Q: The binder covers a mostly helical surface, edged by strands and loops, on the PqqA binding protein of Methylococcus capsulatus.

The target is: MSLQPDTLLELSPLLRMQWEEAQQRYVILYPEGMIELNETAAAILELCDGQHNLTSIVDKLERKYDASGIEPDVREMLESALNNGWIREIIAY

The starting nanobody is: QLQLVESGGGLVQAGGSLRLSCTASGFPFVMGWFRQGPGKEREFVASIDPITGRTYYADSVKGRFTISRDNAKNTLYLQMNSLKSEDTAVYYCAADRSFRELRSGNADYWGKGTRVTVSS

How are candidates judged?

A: Each is compared with the running best. All structures and binding outcomes are computed predictions, not assay measurements. Numbering is sequential along each chain.

Q: Binder Phe99 hydrogen-bonds through its backbone to target Asn38 and rests against Ala41, Leu45, Met77, Ala81 and Trp86. What about isoleucine in place of Phe99?

A: It is predicted to be tolerated, without gain, so phenylalanine stays. Isoleucine keeps the backbone bonds and trades target Leu45 and Ala81 for Ile35 and Leu37, apparently an even hydrophobic exchange.

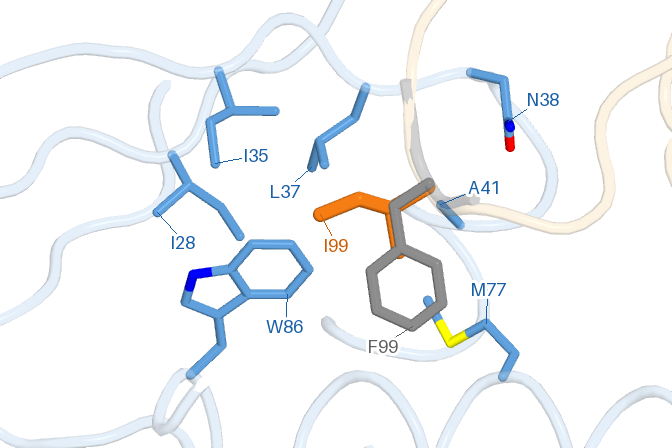
Isoleucine (orange) in place of Phe99 (gray), with target Ile35, Leu37, Met77 and Trp86 (blue). Only one of the repeated predictions is pictured each time, with dashes for its possible hydrogen bonds; the description keeps to bonds found in a majority of the models.

Q: Binder Asp49 touches target Glu39 and hydrogen-bonds to Thr40. How does tyrosine in place of Asp49 fare?

A: It is expected to hurt and is dropped. No reliable binding position emerges; perhaps the ring cannot fit where a short polar group does.

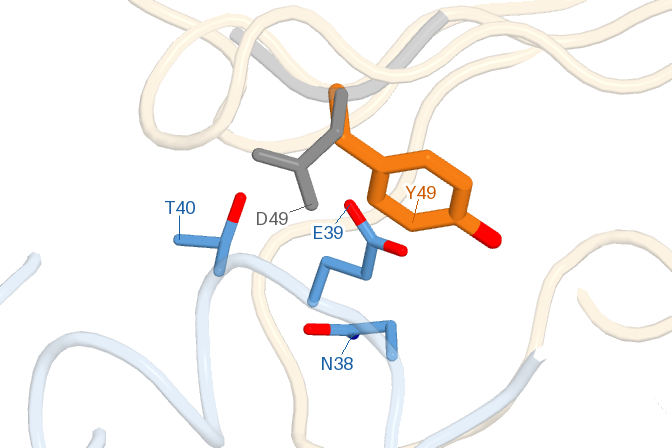
Tyrosine in place of Asp49, the old binder overlaid on the new pose, near target Glu39 and Thr40.

Q: And tryptophan in place of Phe99, in the hydrophobic patch by target Trp86?

A: This is predicted to boost binding and becomes the running best. Tryptophan keeps the bonds to target Asn38 and meets Ile35, Leu37 and Trp86. Its broader ring may fill the patch better.

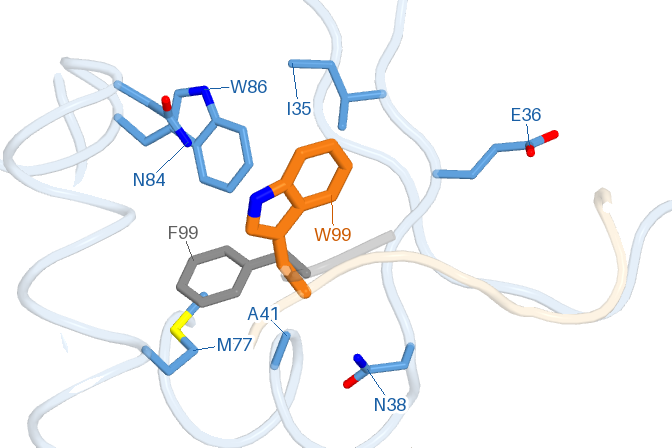
Tryptophan in place of Phe99, with target Ile35, Asn38 and Trp86.

Q: Binder Ile51 now touches target Thr40, Tyr65 and Ile70. What does leucine in place of Ile51 do?

A: It is level by the score, so isoleucine stays. Leucine keeps a backbone bond to target Thr40 and reaches Leu61 instead of Ile70, probably comparable packing.

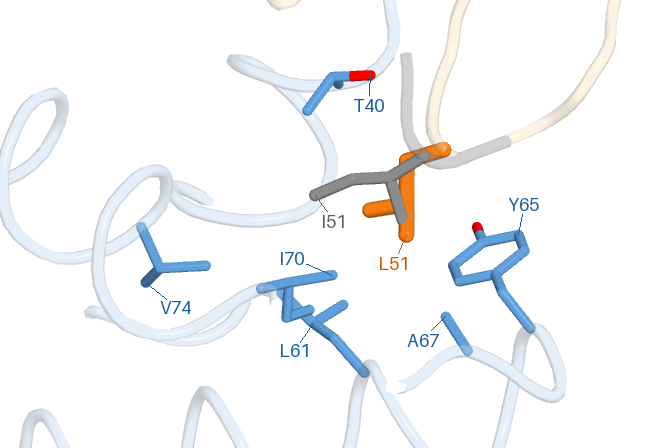
Leucine in place of Ile51, with target Thr40, Leu61, Tyr65 and Ile70.

Q: What about arginine in place of Asp49, which currently bonds to the backbone of target Glu39?

A: The mutation is predicted to be severely damaging and is discarded. The binder's placement becomes uncertain. Positive charge might seem suited to a glutamate, but as with tyrosine, size and lost hydrogen bonding may matter more.

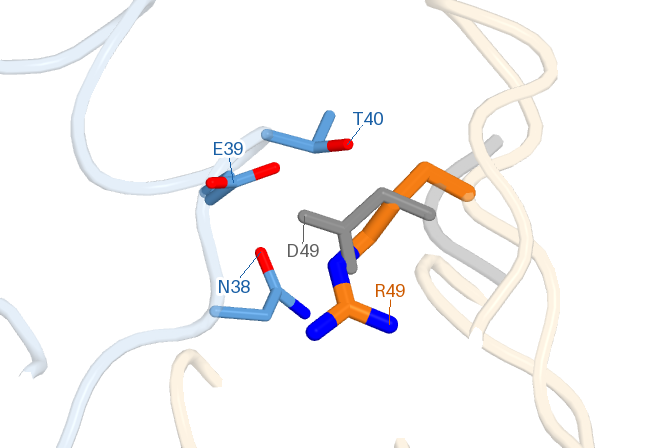
Arginine in place of Asp49, beside target Asn38, Glu39 and Thr40.

Q: And asparagine in place of Asp96, which has no lasting target contact?

A: The predicted effect is neutral, leaving the running best unchanged. Asparagine makes no stable contact either, suggesting this charge matters little.

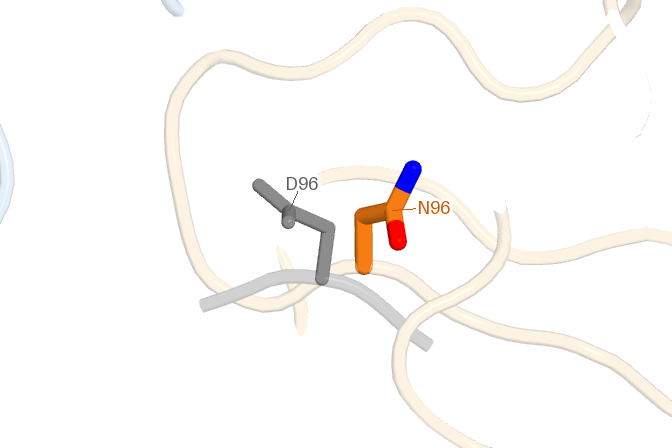
Asparagine in place of Asp96, with no target residue near enough to draw.

Q: Binder Trp99 occupies the hydrophobic patch, while Arg103 bonds to target Gln24's backbone near Arg25. What about tyrosine in place of Trp99 with aspartate in place of Arg103?

A: The pair is predicted to diminish binding and is dropped. Without a dependable pose, contacts cannot show which mutation is responsible.

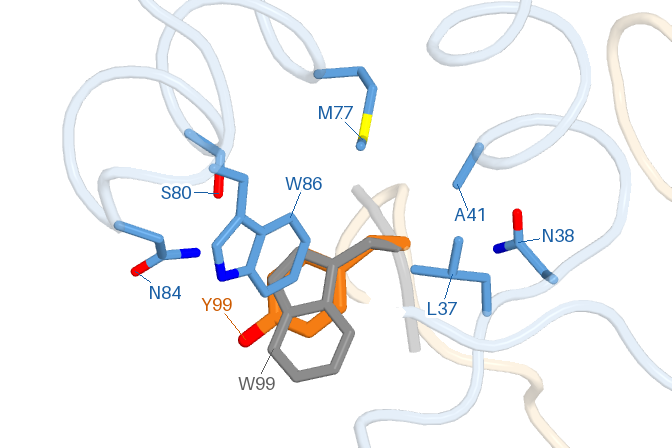
Tyrosine in place of Trp99, with target Leu37, Met77 and Trp86.

Q: Binder Val30 lies against target Asn38. How about leucine in place of Val30?

A: It is expected neither to help nor to hurt, and is not kept. Leucine touches the same residue, so the extra carbon seems to add little.

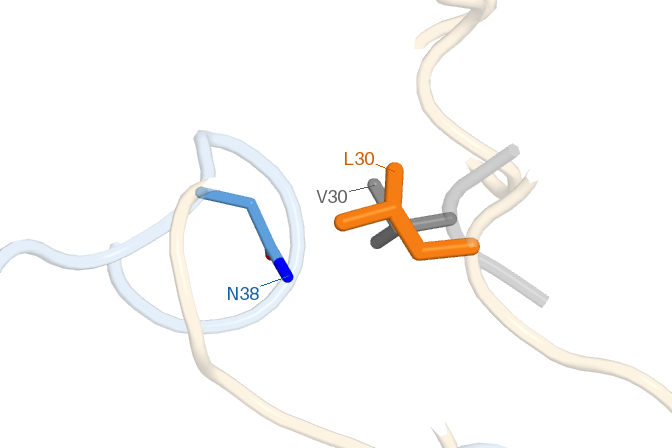
Leucine in place of Val30, beside target Asn38.

Q: Binder Ser104 hydrogen-bonds to target Arg25 and Glu36, and binder Arg103 to target Gln24. What follows from serine in place of Arg103 and glutamate in place of Ser104?

A: This candidate is far inferior by the score and is discarded. Its placement is unreliable. Glutamate may be repelled by target Glu36, though losing the arginine could also matter.

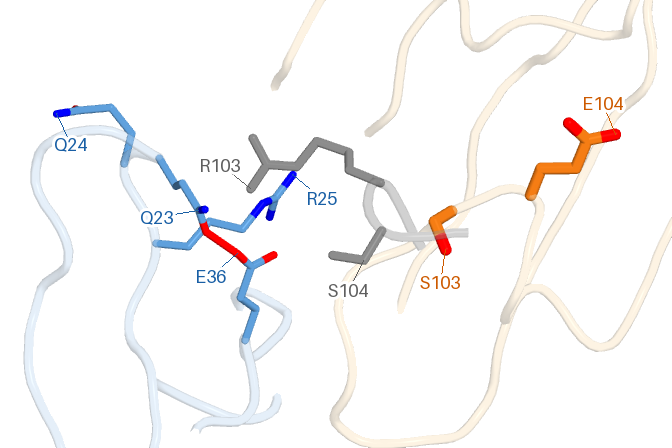
Serine in place of Arg103 and glutamate in place of Ser104, with target Gln24, Arg25 and Glu36.

Q: And tyrosine in place of Pro50, which only grazes target Thr40?

A: It is predicted to be advantageous and is carried forward. Tyrosine makes no persistent contact that explains this. Binder Phe29 gains contacts with target Thr40, Ile44 and Asp73, so the benefit may be indirect.

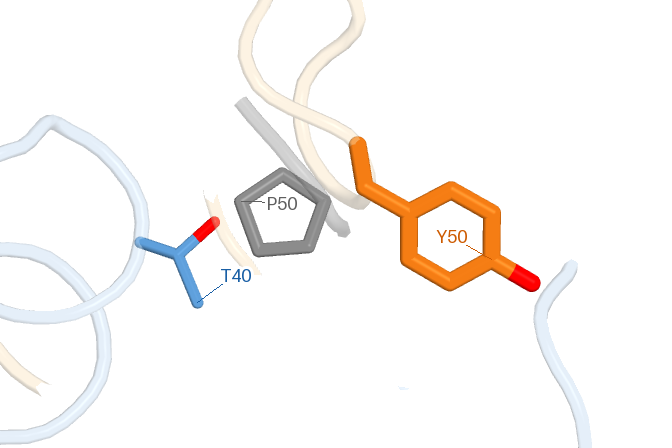
Tyrosine in place of Pro50, near target Thr40.

Q: Binder Trp99 sits against target Trp86, and binder Arg100's backbone bonds to target Asn38. How about isoleucine in place of Trp99 and phenylalanine in place of Arg100?

A: Together they are expected to hurt greatly, so neither stays. The backbone bonds persist and isoleucine still reaches the patch. Losing the large ring may contribute, but the two effects are not separated.

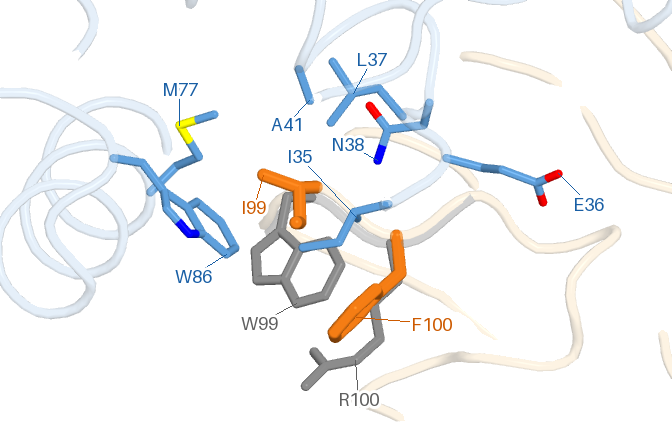
Isoleucine in place of Trp99 and phenylalanine in place of Arg100, with target Leu37, Asn38 and Trp86.

Q: Binder Tyr56 hydrogen-bonds to target Gln24 and Glu39, and binder Glu101 touches target Glu36 and Leu37. What about arginine in place of Tyr56 and proline in place of Glu101?

A: Superior by the score, this becomes the running best. Arginine forms a salt bridge with target Glu39 despite nearby Arg25, while proline rests against Arg25, Glu36 and Leu37. Both mutations may suit the target's glutamates by making the binder more positive.

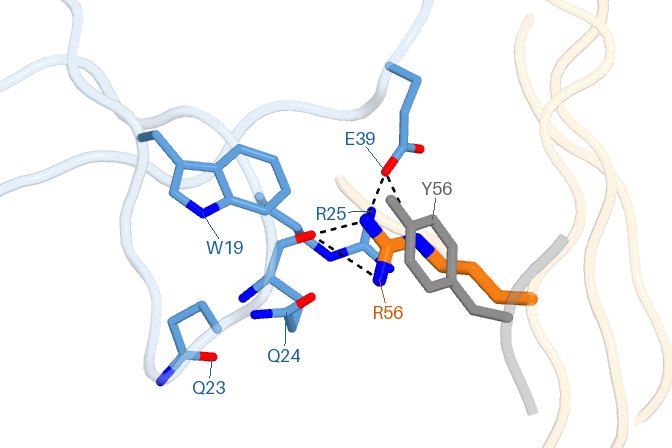
Arginine in place of Tyr56, with target Gln24, Arg25 and Glu39.

Q: Binder Arg54 and Arg56 both contact target Glu39. What about tyrosine in place of Arg54 and aspartate in place of Arg56?

A: The combination is predicted to be damaging, so both arginines remain. Tyrosine still touches target Glu39, but aspartate merely brushes Arg25. The lost salt bridge is a plausible cause.

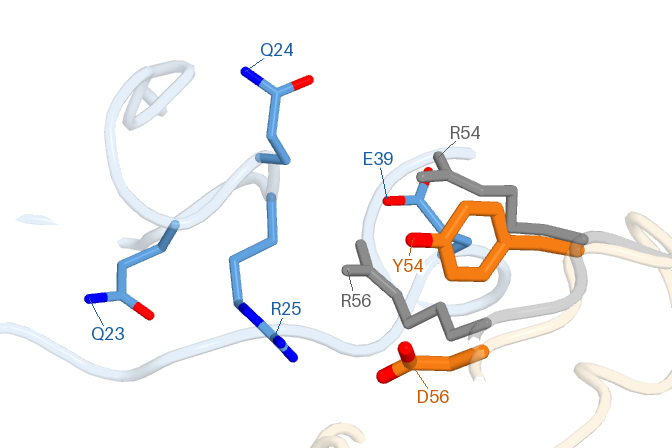
Tyrosine in place of Arg54 and aspartate in place of Arg56, with target Arg25 and Glu39.

Q: Binder Ile51 still meets target Thr40, Tyr65 and Ile70. How does leucine in place of Ile51 fare now?

A: It is expected to help slightly and is kept. Leucine again trades target Ile70 for Leu61, so its contacts do not explain the different outcome. The intervening mutations may matter.

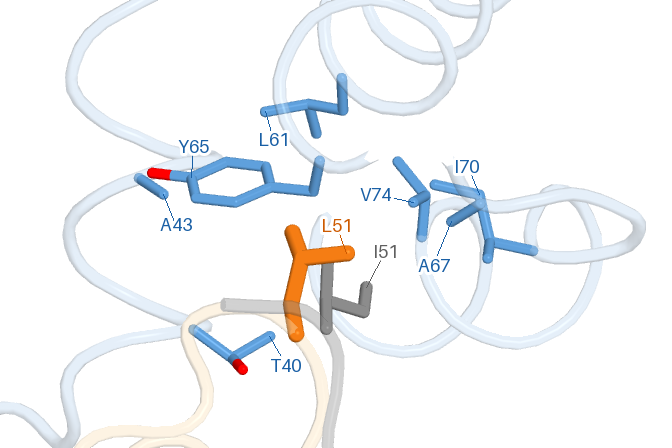
Leucine in place of Ile51, among target Thr40, Leu61, Tyr65 and Ile70.

Q: Binder Phe27 skims target Asp73, and binder Ser98's backbone bonds to target Asn38. What about histidine in place of Phe27 and tryptophan in place of Ser98?

A: They are predicted to boost binding greatly, and both are kept. Histidine hydrogen-bonds to target Asp73, while tryptophan retains the backbone bond and lies against Glu76 and Met77. Either addition, or both, could explain the gain.

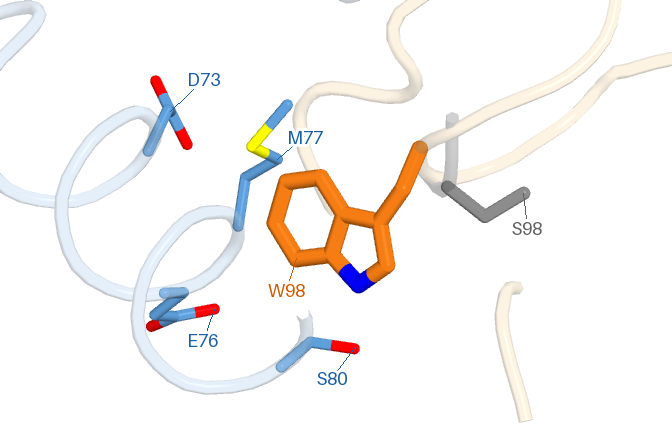
Tryptophan in place of Ser98, with target Asp73, Glu76 and Met77.

Q: Which candidate is best overall?

A: That one, which has a confidently modelled interface and is far superior to the start by the score. Its new residues are His27, Tyr50, Leu51, Arg56, Trp98, Trp99 and Pro101.

Its sequence is: QLQLVESGGGLVQAGGSLRLSCTASGHPFVMGWFRQGPGKEREFVASIDYLTGRTRYADSVKGRFTISRDNAKNTLYLQMNSLKSEDTAVYYCAADRWWRPLRSGNADYWGKGTRVTVSS

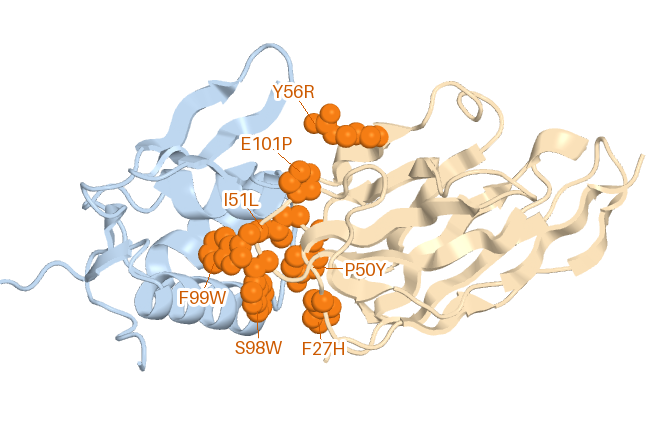
The final complex, with the target pale blue, the binder pale orange and mutated side chains as orange spheres.

Q: What does this target want from a binder?

A: The predictions favor tryptophan at binder position 99, against target Trp86, with the backbone of binder residues 98 to 100 bonded to target Asn38. Hydrophobic side chains at binder positions 29, 51 and 98 cover the helices, and tyrosine is preferred to proline at 50. Among polar contacts, short binder Asp49 suits target Thr40, while binder His27, Arg56 and Arg97 pair with target Asp73, Glu39 and Glu76, respectively.

Bulky residues at binder position 49 are disfavored. So, on the evidence of paired mutations only, are smaller replacements for binder Trp99 and acidic side chains at 56, 103 or 104.